Mutating a nanobody against a DUF7734 protein

The target is a DUF7734 domain-containing protein from the Terrabacteria group.

Target sequence: MAITLSAGQRLEKYTQKCPQEVLLVTAEIDQELDEITIFKGFSSSLTRPTAFDPDVPILPESGKIIKIDRIKSPLNPENPDYIEQGLTWETIQPLLDSVGV

Starting nanobody, numbered sequentially along the chain: QLQLVESGGGLVQPGGSLRLSCAASGFTVLDYYMAWVRQPHGKGLEYIATIWRFVDDEWYSDSVKGRFTISRDNAKNTLYLQMNSLKPEDTAMYYCARLKLRRGKFIIEYKGQGTQVTVSS

All structures and binding outcomes here are computed predictions, untested by experiment.

1. G104V is expected to reduce affinity relative to the starting design. Binder Gly104 only grazes target Leu24, Pro80 and Tyr82, whereas valine rests against Ile71, Leu75 and Pro80. Contacts shift elsewhere too, and binder Tyr33 loses its hydrogen bond to target Thr37. The added bulk may disturb how the nanobody sits, so the glycine stays.

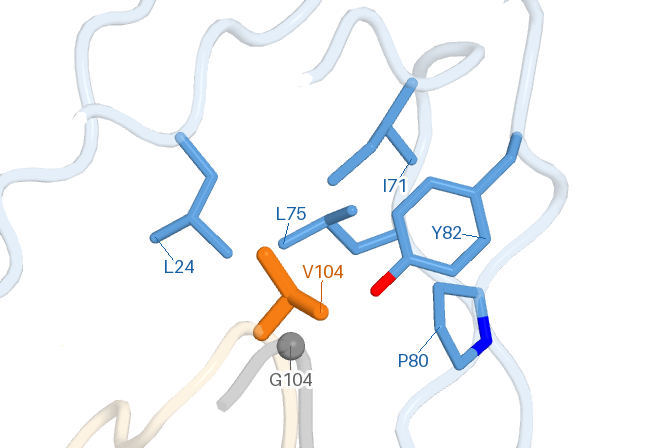
G104V beside target Leu24, Ile71, Leu75, Pro80 and Tyr82, with the old side chain gray, the new one orange and target residues blue. Each close-up shows one of several predicted models, with close polar atoms joined by dashes; some don't hold up in repeat predictions, and the text doesn't count them.

2. D57W makes a far poorer predicted binder than the start. Binder Asp57 touches target Phe39 and forms a salt bridge with Lys40, but with tryptophan the complex cannot be modelled reliably. Losing the charge pair and adding a large ring could both contribute.

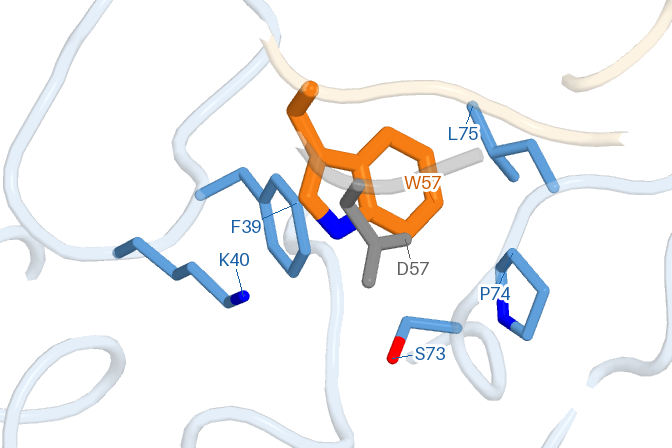
D57W with target Phe39, Lys40, Ser73, Pro74 and Leu75.

3. With D31E/D57E/F106L, predicted affinity increases, making this the best design so far. Binder residue 31 has no lasting contact in either form, and Glu57 preserves the interactions with target Phe39 and Lys40. Binder Leu106 lies against target Leu75 and Pro77, as phenylalanine did, and adds a backbone-to-backbone hydrogen bond with Pro77, while binder Tyr33 loses its bond to target Thr37. The mutations arrive together, so none can be credited alone.

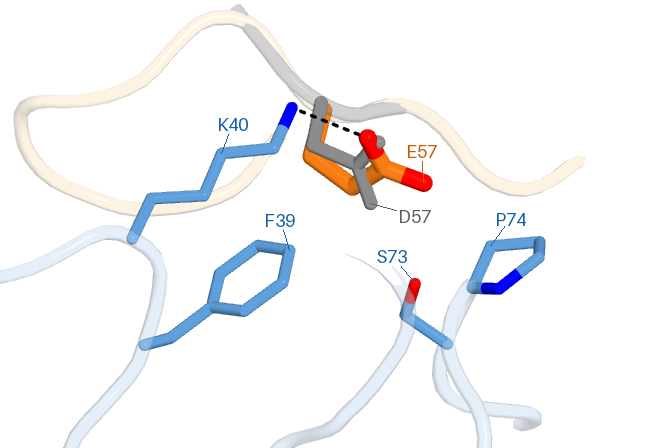
D57E near target Phe39, Lys40, Ser73 and Pro74.

4. Adding V55M is expected to enhance affinity, and it is carried forward. In design 3, binder Val55 contacts only target Phe39, while methionine also reaches Phe42. Its long, flexible, nonpolar side chain plausibly fits these aromatic rings better. Among other shifts, binder Arg53 trades contact with target Ser44 for a hydrogen bond to the Ser45 backbone.

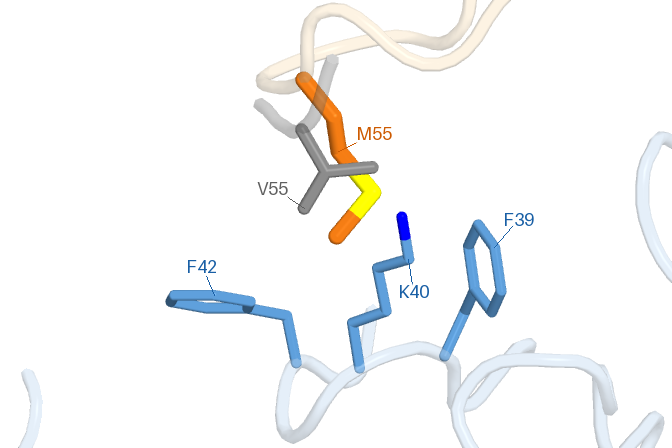
V55M alongside target Phe39, Lys40 and Phe42.

5. K100R leaves predicted affinity about the same and is not kept. Neither lysine nor arginine holds a steady contact with the target here, which fits a neutral swap of positive residues. A new contact between binder Phe54 and target Phe52 brings no evident benefit.

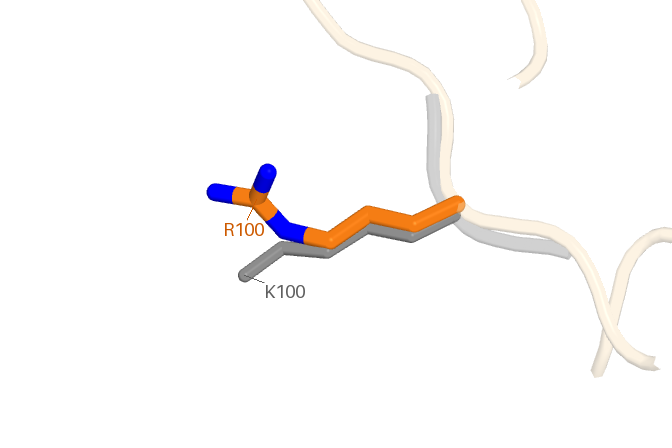
K100R, with no target residue close enough to be drawn.

6. K105L comes out far behind design 4 in the prediction. Binder Lys105 lies against target Glu78 and Pro80, and the leucine variant has no dependable placement on the target. Lysine may suit this spot because it offers both a hydrocarbon stem for the proline and a positive charge near the glutamate, although no salt bridge is seen.

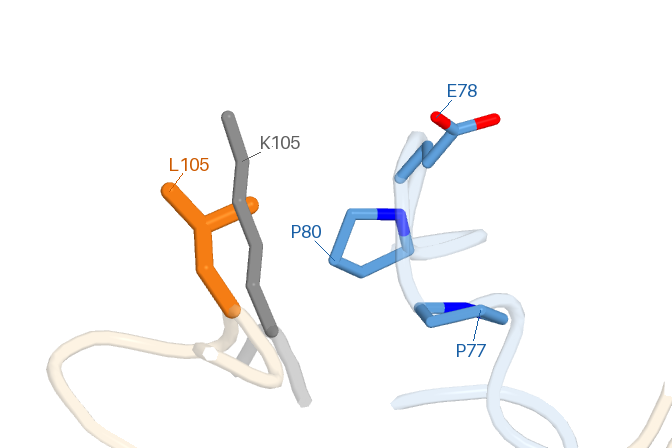
K105L next to target Pro77, Glu78 and Pro80.

7. Y33F/R103G is expected to be a stronger binder and becomes the best design so far. Without its hydroxyl, binder residue 33 gives up the hydrogen bond to target Thr37, present again in design 4, and merely brushes Leu46. Binder residue 103 keeps its backbone hydrogen bond to target Tyr82 but loses the one to Glu35. These losses do not explain the improvement, and the two mutations' effects cannot be separated.

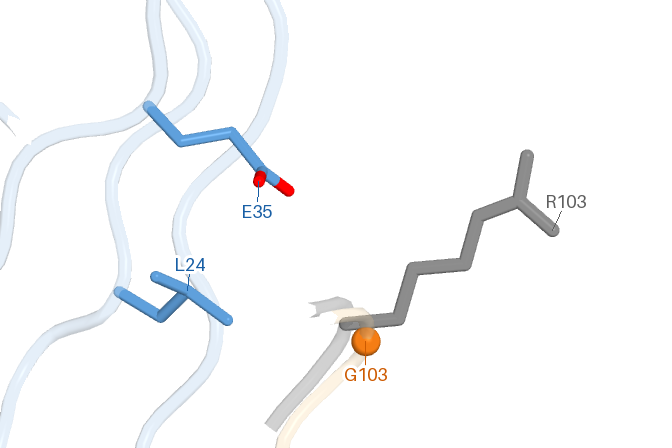
R103G with target Leu24 and Glu35.

8. E31L comes out about level with design 7 in the prediction and is set aside. Binder position 31 again makes no lasting contact, which probably explains why it accepts acidic and nonpolar residues alike. Binder Arg53 loses a hydrogen bond to target Thr50 at no apparent cost.

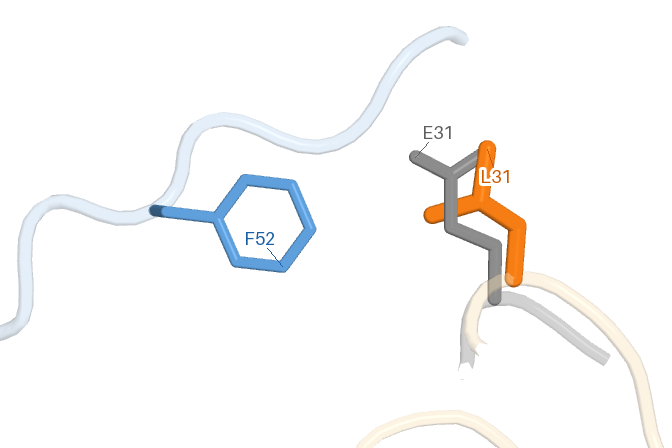
E31L and target Phe52.

9. With R53Y/E57R, predicted affinity decreases sharply. In the best design so far, binder Arg53 hydrogen-bonds to target Thr50 and the Ser45 backbone, while binder Glu57 touches target Phe39 and pairs with Lys40. The mutant yields no trustworthy complex. Arginine at 57 could repel that lysine, and tyrosine may fail to replace the bonds at 53, but either or both could be responsible.

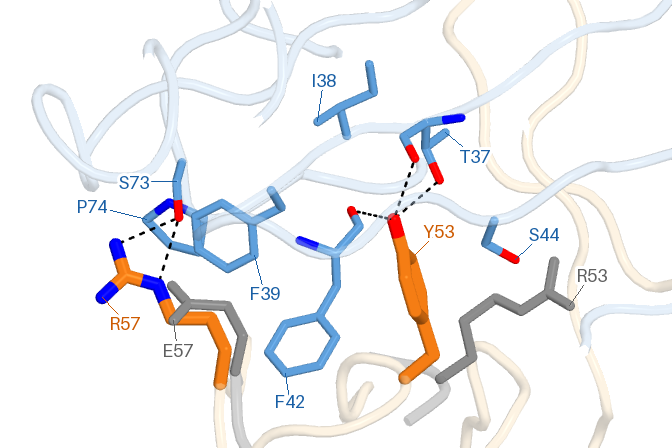
R53Y/E57R among target Thr37, Phe39, Phe42, Ser44, Ser73 and Pro74.

10. W52L/L101I is expected to be a much weaker binder than design 7. Binder Trp52 covers target Val22, Thr37, Phe39 and Leu75, and binder Leu101 meets target Leu46. After the swaps, the binding arrangement is too uncertain to read. Both new residues are hydrophobic, which suggests that size or shape matters at one or both sites.

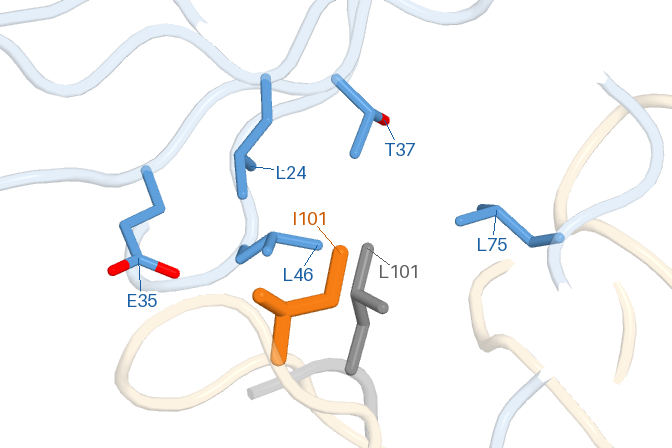
L101I near target Leu24, Glu35, Thr37, Leu46 and Leu75.

11. K105W is expected to reduce affinity greatly, so design 7 remains the best design so far. The tryptophan keeps lysine's contact with target Pro80 but touches Asn79 in place of Glu78. Next door, binder Leu106 loses both its contact with target Leu75 and its backbone bond with Pro77. The bulky ring seems to unsettle this stretch of the binder's loop.

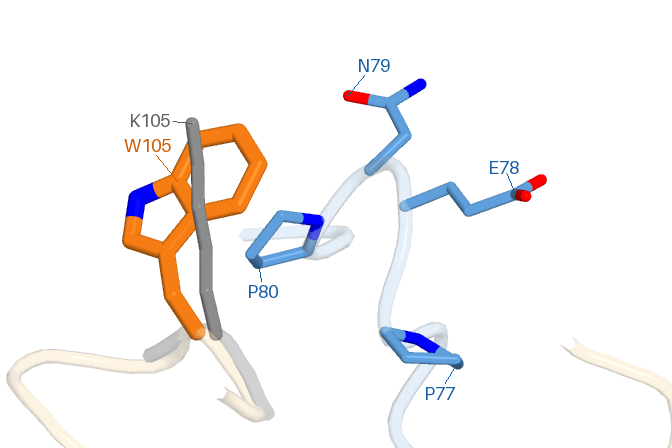
K105W beside target Pro77, Glu78, Asn79 and Pro80.

12. R53M/G104Y is a far poorer predicted binder and is dropped. Methionine cannot reproduce the side-chain hydrogen bonds from binder Arg53 to target Ser45 and Thr50. Tyrosine puts a large ring where binder Gly104 skims a surface including target Leu24, Ile71, Pro80 and Tyr82. No reliable complex emerges, so lost bonds and crowding remain only possible causes.

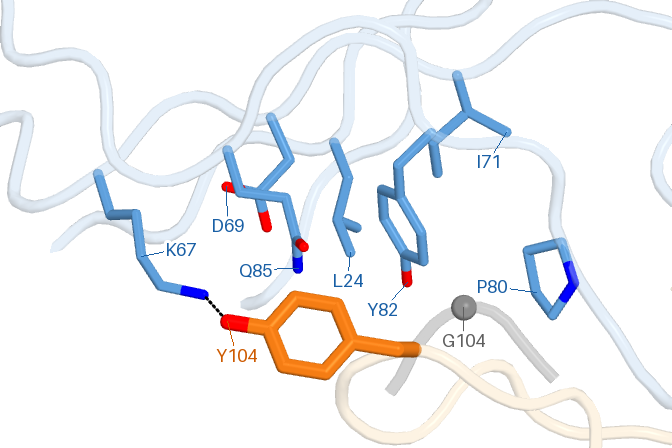
G104Y with target Leu24, Ile71, Pro80, Tyr82 and their neighbours.

13. W52F comes out ahead in the prediction and becomes the best design so far. Binder Phe52 retains tryptophan's contacts with target Val22, Phe39 and Leu75 but no longer reaches Thr37, and binder Leu106 loses touch with target Leu75. The smaller aromatic ring may fit this hydrophobic patch more comfortably, though the contacts alone do not establish why.

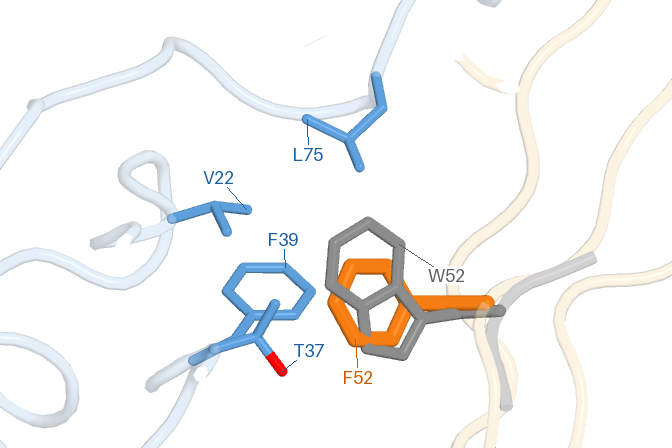
W52F against target Val22, Thr37, Phe39 and Leu75.

14. Predicted affinity decreases with F52W/E57D/K105L, and none of the three is kept. Binder Trp52 regains target Thr37, binder Asp57 maintains the salt bridge to target Lys40, and binder Leu105 still touches target Glu78 and Pro80. Undoing W52F probably contributes, but the nearly unchanged contacts explain little. Leu105 is compatible with a modelled complex here, unlike in design 6, so its effect appears to depend on the surrounding sequence.

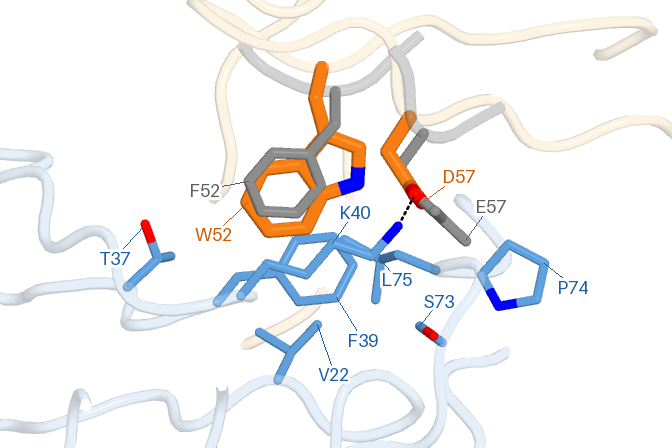
F52W/E57D with target Val22, Thr37, Phe39, Lys40 and Leu75.

15. F52I is expected to be a much weaker binder than design 13. Isoleucine still meets target Phe39 and Leu75 but misses Val22. Some contacts appear elsewhere, yet binder Gly103 loses its bond to target Tyr82 and binder Lys105 parts from target Glu78. A branched aliphatic side chain apparently cannot span this patch as a flat ring does.

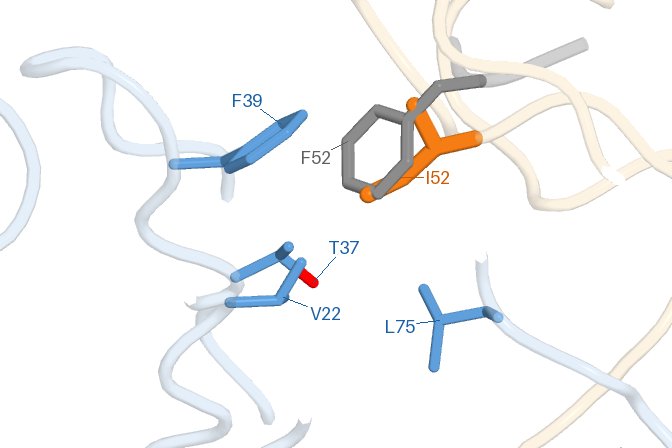
F52I among target Val22, Thr37, Phe39 and Leu75.

16. R53N/G104R falls far behind design 13 in the prediction. Binder Asn53 hydrogen-bonds to target Ser44, replacing arginine's bond to the Ser45 backbone. Where glycine made only glancing contact, binder Arg104 bonds to target Gln85 and leans on Tyr82, taking over the backbone bond to it from binder Gly103. New hydrogen bonds evidently do not guarantee a better prediction, although neither mutation can be blamed alone.

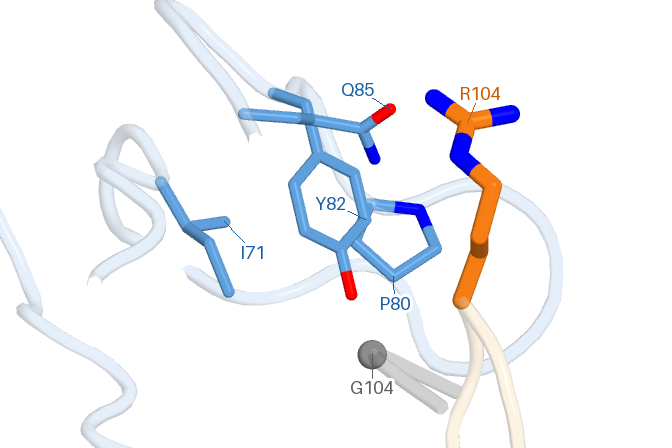
G104R near target Ile71, Pro80, Tyr82 and Gln85.

The overall best is design 13, which carries D31E/Y33F/W52F/V55M/D57E/R103G/F106L. It is a far better predicted binder than the start, and its interface is modelled with confidence.

Final sequence: QLQLVESGGGLVQPGGSLRLSCAASGFTVLEYFMAWVRQPHGKGLEYIATIFRFMDEEWYSDSVKGRFTISRDNAKNTLYLQMNSLKPEDTAMYYCARLKLRGGKLIIEYKGQGTQVTVSS

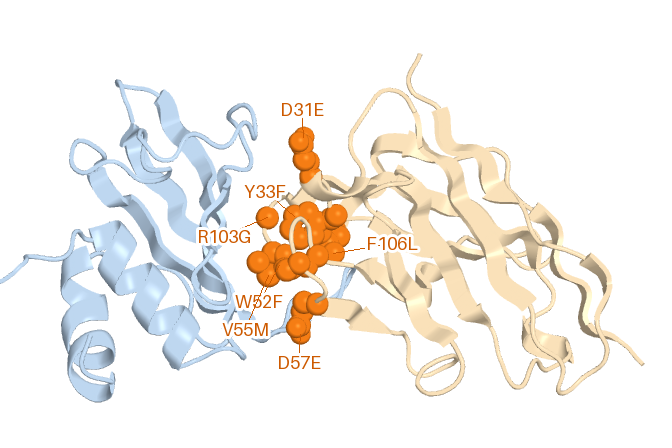
The whole final complex, with the target pale blue, the binder pale orange and side chains that differ from the start as orange spheres.

The predictions favor a binder that covers the target's hydrophobic surface with well-fitting side chains. Binder position 52 does best with an aromatic ring, preferably phenylalanine, over target Val22, Phe39 and Leu75, and position 55 with methionine across target Phe39 and Phe42. Binder Leu101 contacts target Leu46 and Leu75. Binder Tyr47 and Trp59 lie along the target loop around Pro77, and binder Phe54 meets target Phe42, though these three are never varied.

Around this core, the favored binder has an acidic residue at 57 for target Lys40, arginine at 53 for the target Ser45 backbone, and lysine at 105 beside target Glu78 and Pro80. Binder Gly103 and Leu106 supply backbone hydrogen bonds to target Tyr82 and Pro77, respectively. Evidence for positions 33, 53, 101, 103 and 106 comes only from combined mutations, while the single swaps at 31 and 100 make little difference.

The predictions argue against replacing binder Gly104 with anything larger, putting a branched aliphatic residue at 52, removing the negative charge at 57, or exchanging Lys105 for a hydrophobic residue.